Nanobody variants against a bacterial Aha1-like protein

The target is a bacterial protein containing an Activator of Hsp90 ATPase homologue 1/2-like C-terminal domain. Its site spans strands, loops and part of a helix, with aromatic side chains bordered by acidic ones.

Target sequence: MEKTVVHIEAEVNAPLQKVWDDYNSPQAITKWNQASADWYCPSSTVDLRTGGRFQNRMEAKNGSFGFDFEGEYLEVLPLQKIVYRMDDDRKVWINFIEEGDNTRLKIDFEAEDMNPVELQKEGWQAILNSFKNYTENN

The binder is a 118-residue nanobody, starting from: EVQLVESGGGVVQPGGSLRLSCAASGFTVRKSLMAWYRQAAGIERELIASIYSRSSPEYVDSVKGRFTISRDNSENTMYLQMNSLRAEDTGLYYCARIDIFFSPSYYWGQGTLVTVSS

Predicted complex (target, then binder):
Amino acid sequence: MEKTVVHIEAEVNAPLQKVWDDYNSPQAITKWNQASADWYCPSSTVDLRTGGRFQNRMEAKNGSFGFDFEGEYLEVLPLQKIVYRMDDDRKVWINFIEEGDNTRLKIDFEAEDMNPVELQKEGWQAILNSFKNYTENN
Amino acid sequence: EVQLVESGGGVVQPGGSLRLSCAASGFTVRKSLMAWYRQAAGIERELIASIYSRSSPEYVDSVKGRFTISRDNSENTMYLQMNSLRAEDTGLYYCARIDIFFSPSYYWGQGTLVTVSS
């Protein structure tokens, strides 16, 4: 069965270098990586290279649950493109496109087949919007 | 349709062992964030073990070293091996699938009772 690929994007009112740095910096990730106020990301590690791994600790604010979100980088082209594979084998393609003084961040991800695609899109877009807000204001 | 059915509960003496099973349908256990919770009388359900993808399983301190969570992908079933059982392990044991989109949301089984008594 073919996997559904979902597209999300954001125009980030920040220069390409800043968008790239904030997207991949553990210090920044722990501040922006949440879909809602019910979650936070207390720690992040990033080995940003082809074959490297990332690990983001995600915890519910009420303390009821936590897990590690992990993946392996399949391709890293600085200031251009990242491809990674999540531990359930779903791929994510991230493209950074310079648009004048701004950066367009385009993300395509393979949807899981157990939940409605629109719910997944809303969650991923919310995280991307959190990133946009962080980067534009810090 | 998502369903989770626990089994394997029972009465056991302190120091004994039980293996709980969670048979799942409507989704793939291997690709899901799965967990075991327990509920003692008059207390909220508490997370005791979780397993996600190929990451190492996680355990609350009170069961670490005594309980082992696992999956059998061919049977689409999650297990909890409970060794060195203590009286405080008595309670209803629930398996859960956890979705993590905006806020955590849960699919629960009906529970299986574990009683540790002399």

Numbering runs sequentially along each chain and follows no antibody scheme. At the start, binder L33, L47, S50, Y52 and I98 gather around target F65 and F67, while the third binding loop, CDR3, reaches target W39, N115 and the helix carrying L119. Each design adds substitutions to the running best and is compared with it. All structures and binding effects here are calculated, and only experiments could confirm them.

T28F/S32L/I98W is predicted to be deleterious. Originally, binder T28 and S32 only graze target M114, while I98 rests against target F65. The variant cannot be placed reliably, so its contacts are unknown. All three side chains grow, which makes crowding a plausible cause, but none can be singled out.

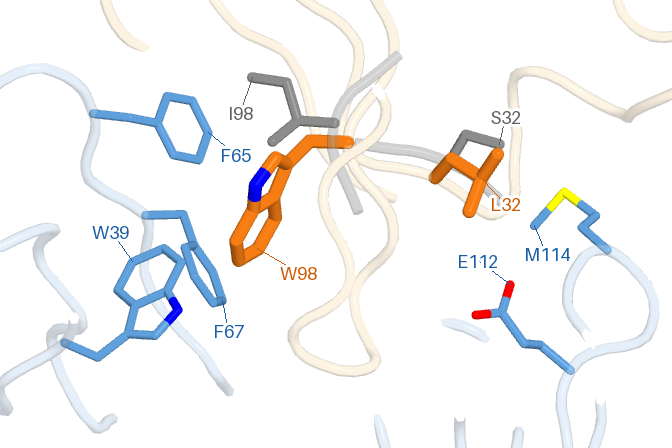
I98W and S32L laid onto the earlier pose near target F65, F67 and M114, with old side chains gray, new ones orange and target residues blue. In every panel, a dashed line is a polar contact in that particular model; only those that persist from model to model count as bonds in the text.

E58G/D99T/I100W is also predicted to be deleterious. Beforehand, binder E58 forms a salt bridge with target R57, D99 hydrogen-bonds to target N115, and I100 lies against target W39 and F67. No dependable pose emerges afterward. Glycine cannot keep the salt bridge and tryptophan may be too large, so either could contribute.

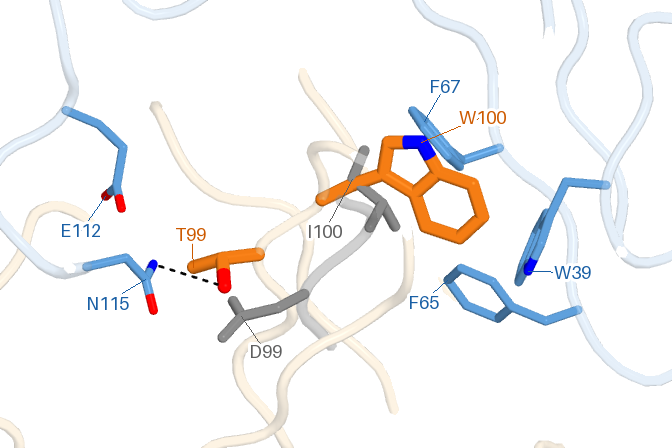
I100W and D99T beside target W39, F67 and N115.

L33I/S55T/I98V is predicted to be beneficial and becomes the running best. Binder I33 and V98 both stay against target F65, although position 33 loses target F67. T55 gives up serine's hydrogen bond to target E70 and just brushes target D87. Elsewhere, binder Y37 gains a hydrogen bond to the backbone of target S64, I100 reaches target F65, and D99 loses its bond to target N115. A better fit around target F65 may outweigh the losses, but the credit belongs to the set.

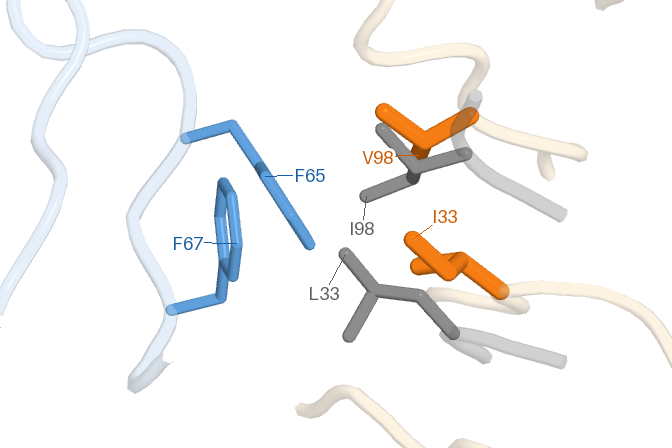
L33I and I98V with target F65 and F67.

F101I/F102L/S103N is predicted to be neutral and is not kept. Binder I101 meets the same target residues as phenylalanine: N115, L119 and Q120. L102 retains backbone hydrogen bonds to target S36 and W39 but covers less of the helix, and N103 bonds to target S36 while releasing D38. This stretch appears to tolerate some reshaping when positions 101 and 102 remain hydrophobic.

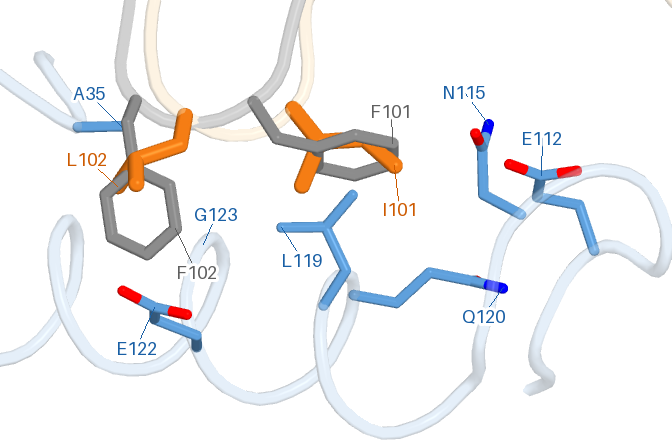
F101I and F102L near target N115, L119, Q120, E122 and G123.

F101L alone is predicted to be strongly beneficial and is carried forward. Leucine touches target N115, L119 and Q120 just as phenylalanine does, so its neighbors alone do not explain the gain. Farther away, binder R30 gains a salt bridge to target D89 and a hydrogen bond to the backbone of target D87. Binder K31 moves from target D113 and M114 to D88, and binder Y37 releases target S64. Leucine's shape may let the whole nanobody settle differently.

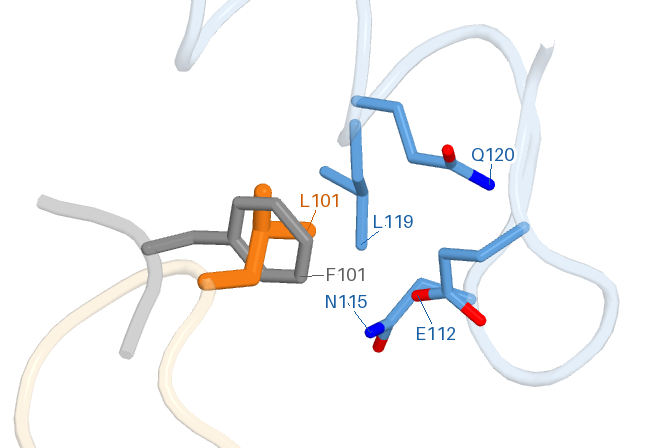
F101L among target N115, L119 and Q120.

At the neighboring position, F102V is predicted to be deleterious. Binder F102 leans on target L119, whereas valine touches target E122, keeping the backbone bond to target W39 and adding one to S36. Binder R30 also loses its links to target D87 and D89. The short side chain probably cannot replace the ring against the helix, and an extra hydrogen bond does not compensate.

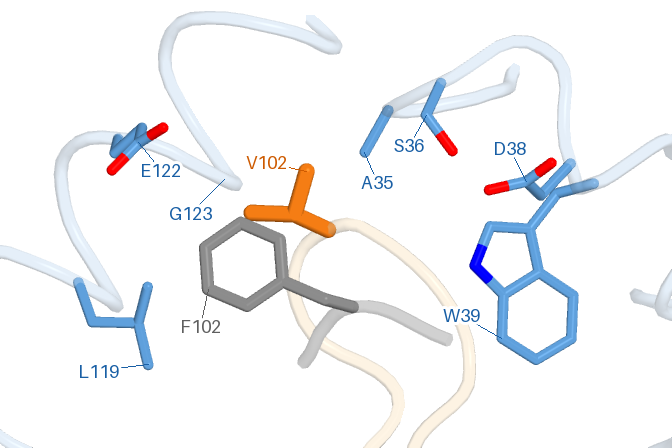
F102V with target S36, W39, L119 and E122.

The combination T55S/I100T/Y106F is predicted to be deleterious. Binder S55 recovers the hydrogen bond to target E70, and F106 sits closer to target S64 and F65 than tyrosine does. T100 stays among the target's aromatic rings but lacks isoleucine's backbone bond to target W39. Binder R30 and K31 also leave the target's D87 to D89 loop. These losses may outweigh the gains, though the responsible substitution is unclear.

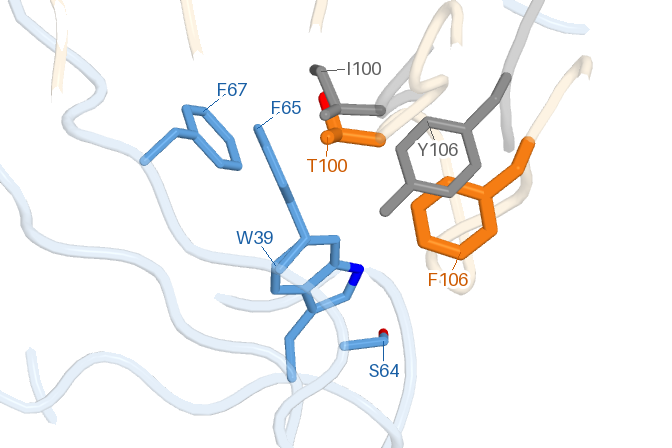
I100T and Y106F near target W39, S64, F65 and F67.

S53Y/V98E/I100Y is predicted to be strongly deleterious, and its placement is uncertain. In the running best, binder S53 bonds to the backbone of target D87, V98 contacts target F65, and I100 meets target W39 and F67. Burying glutamate against a phenylalanine is generally costly, because the charge loses water without gaining a partner. The two tyrosines may add crowding.

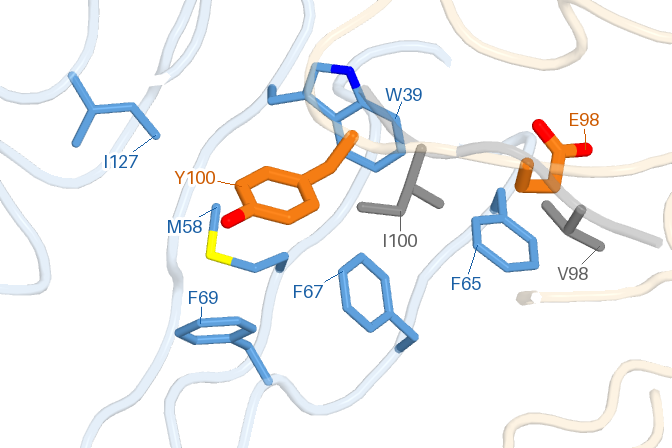
V98E and I100Y amid target W39, F65 and F67.

F102Y is predicted to be neutral, so phenylalanine stays. Tyrosine preserves both the backbone bond to target W39 and the contact with target L119. The ring seems to do the same job with or without a hydroxyl group.

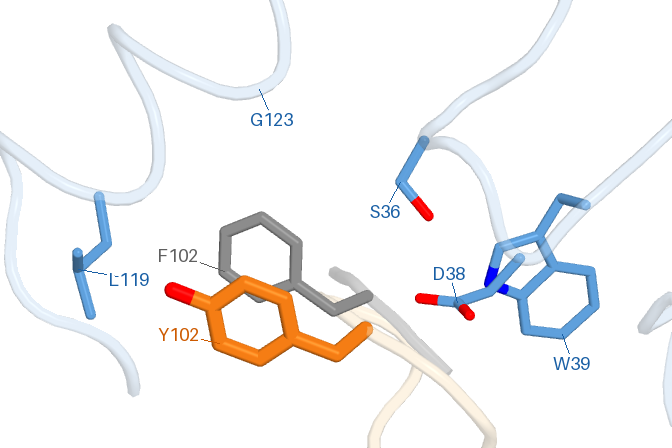
F102Y beside target W39, L119 and G123.

At the same position, F102E is predicted to be strongly deleterious. Glutamate makes backbone bonds to target S36 and W39, but trades target L119 for A35 and A126 and brings its negative charge near target E122. Binder R30 and K31 lose their hold on the acidic loop. Charge repulsion, added to the loss of the ring, may explain the size of the penalty.

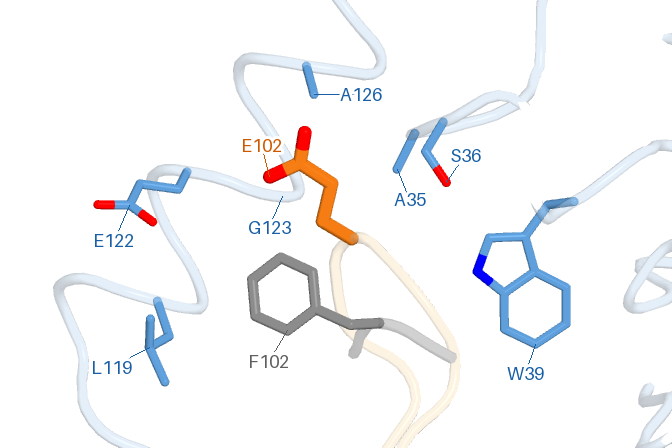
F102E with target A35, L119, E122 and A126.

Y52W/R54L/D99L is likewise predicted to be strongly deleterious. Binder W52 keeps tyrosine's contact with target F67, while position 54 moves from target D87 to D88. Binder D99, which in the running best again hydrogen-bonds to target N115, becomes a leucine that hardly reaches it. Removing that bond and a positive charge beside the acidic loop could both matter, and binder R30 loses its partners there too.

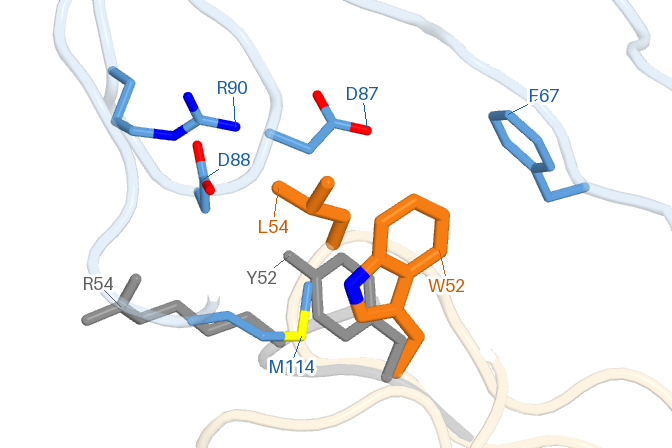
Y52W and R54L near target F67, D87 and D88, with the old binder laid onto the new pose.

F102M is predicted to be deleterious. Methionine makes backbone bonds to target S36 and W39 but contacts target A126 in place of L119, and binder R30 and K31 again leave the acidic loop. Together with valine and tyrosine, this suggests that in this background a ring offers something that hydrophobicity alone does not.

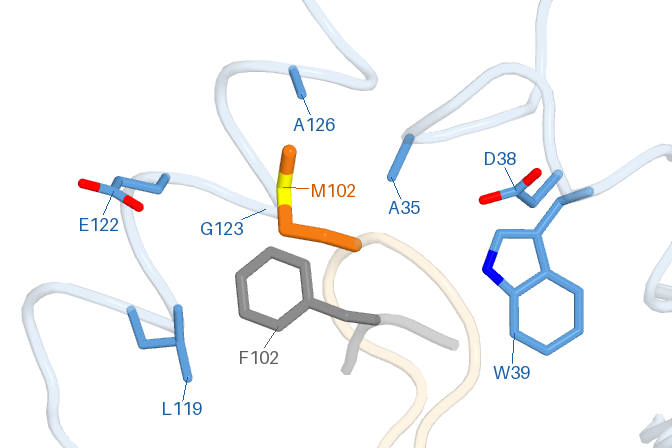
F102M near target W39, L119 and A126.

The design with R54H/L101N/P104N is predicted to be strongly deleterious. Before the change, binder R54 lies against target D87, L101 against target N115, L119 and Q120, and P104 against target W39, A60 and F65. The variant has no trustworthy pose. The asparagines replace nonpolar surface, and losing proline may loosen CDR3, but these effects cannot be separated from that of histidine.

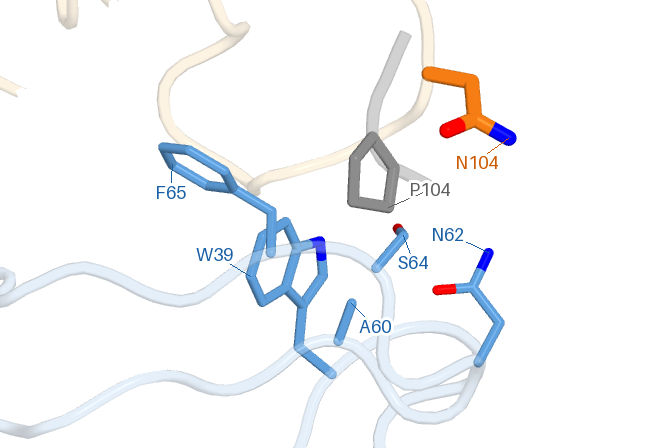
P104N laid onto the earlier pose beside target W39, A60 and F65.

In CDR1, R30L is predicted to be deleterious. Arginine bonds to the backbone of target D87 and pairs with target D89, whereas leucine finds no lasting partner. Binder F27 also loses target M114. A nonpolar side chain seems poorly suited to this acidic edge of the site.

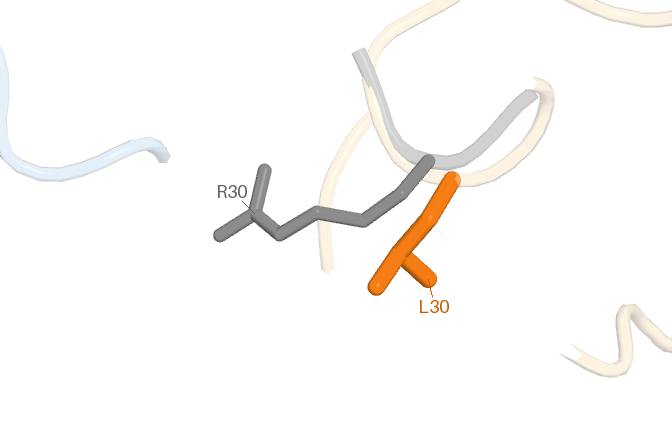
R30L with the old binder laid onto the new pose and no target residue close enough to draw.

S53G/I100T is predicted to be beneficial and becomes the running best. Glycine gives up serine's hydrogen bond to target D87, but the backbone of binder R54 now bonds to that residue, despite R54 approaching the positive target R53. Binder T55 gains contact with target D68. T100 keeps isoleucine's contacts with target W39 and F67, including the backbone bond. Glycine may let CDR2 settle closer, but neither substitution is tested alone, and I100T also appears in an earlier deleterious set.

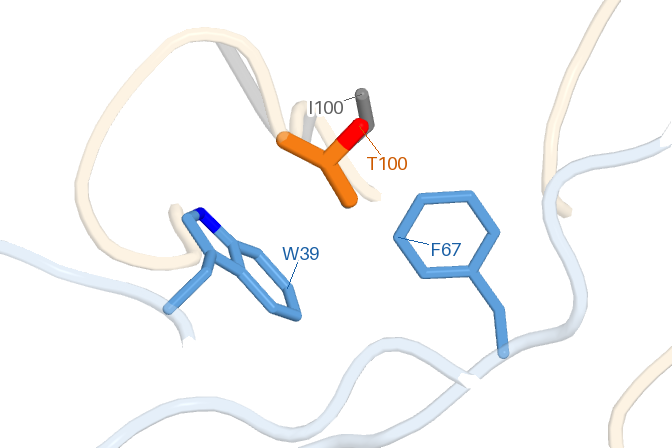
I100T with target W39 and F67.

F27S/L101E/F102K is predicted to be strongly deleterious, and the nanobody shifts on the target. Position 27 still touches target M114. Binder E101 abandons target N115, L119 and Q120 for a salt bridge with target R90, while position 102 exchanges target W39 and G123 for F69, W124 and I127. The new charges probably displace a loop that relies on hydrophobic contact, so a new salt bridge need not signal improvement.

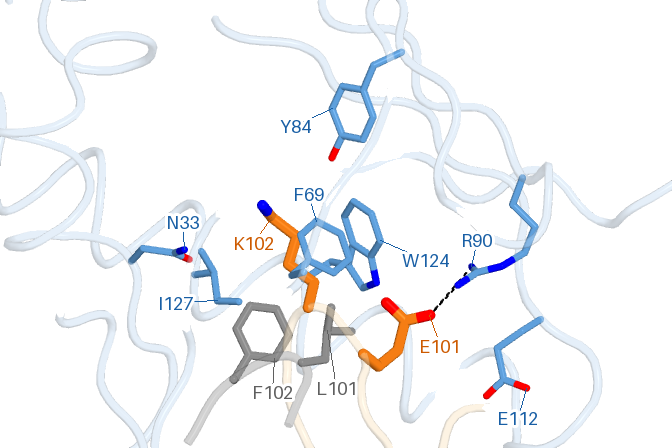
L101E and F102K near target F69, R90, W124 and I127, with the old binder laid onto the new pose.

R30N is predicted to be neutral, and arginine is retained. Asparagine loses the salt bridge to target D89 and makes no persistent contact, so that bridge appears dispensable here. This qualifies the R30L result, whose penalty may reflect leucine's nonpolar character or the earlier background, in which binder R30 also bonds to target D87.

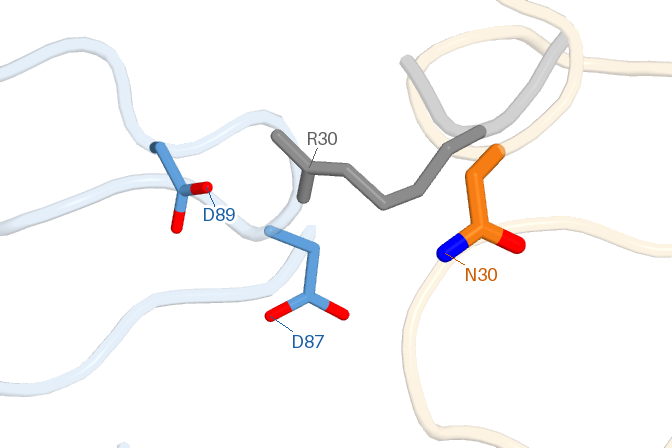
R30N beside target D87 and D89.

R97L is predicted to be strongly deleterious. Both side chains touch target M114, yet the pose moves: binder V2 loses target M114, K31 loses target D88, and R54 loses its backbone bond to target D87. The local contact does not explain this. Arginine may support the shape of CDR3 or complement nearby acidic residues such as target E112.

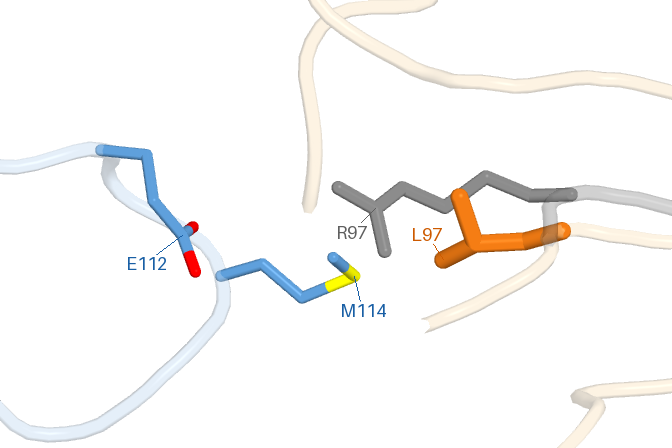
R97L with target E112 and M114.

The best design overall carries L33I/S53G/S55T/I98V/I100T/F101L. Together these substitutions are predicted to be strongly beneficial relative to the start, and the interface is modelled with confidence.

Final sequence: EVQLVESGGGVVQPGGSLRLSCAASGFTVRKSIMAWYRQAAGIERELIASIYGRTSPEYVDSVKGRFTISRDNSENTMYLQMNSLRAEDTGLYYCARVDTLFSPSYYWGQGTLVTVSS

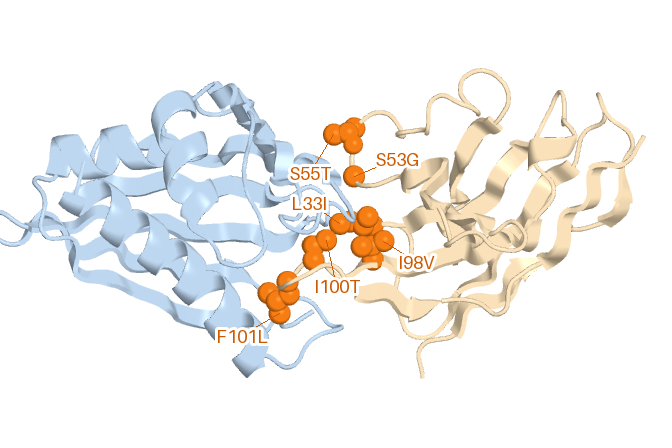
The whole final complex, with the target pale blue, the binder pale orange and side chains that differ from the start as orange spheres.

The predictions favor a binder that covers target W39, F65 and F67 with uncharged, mostly modest side chains: I33, L47, S50, Y52, V98, T100 and P104. Designs with large rings at 98 or 100, or glutamate at 98, fare poorly, although always alongside other substitutions. Against the target helix, the clearest preference is leucine at binder 101, followed by phenylalanine or tyrosine at 102, whose backbone bonds to target W39. Valine, methionine and especially glutamate are disfavored at 102, and leucine is tolerated in the one combination that includes it.

Around this core, the predictions favor keeping binder R97 and a polar residue, arginine or asparagine, at 30. With less direct support, they favor G53 and R54 beside target D87, T55 near target D68 and E70, E58 opposite target R57, and D99 bonded to target N115. They argue against charges at binder 101 and 102, extra bulk over the aromatic patch, and leucine in place of the arginines bordering the target's acidic loops.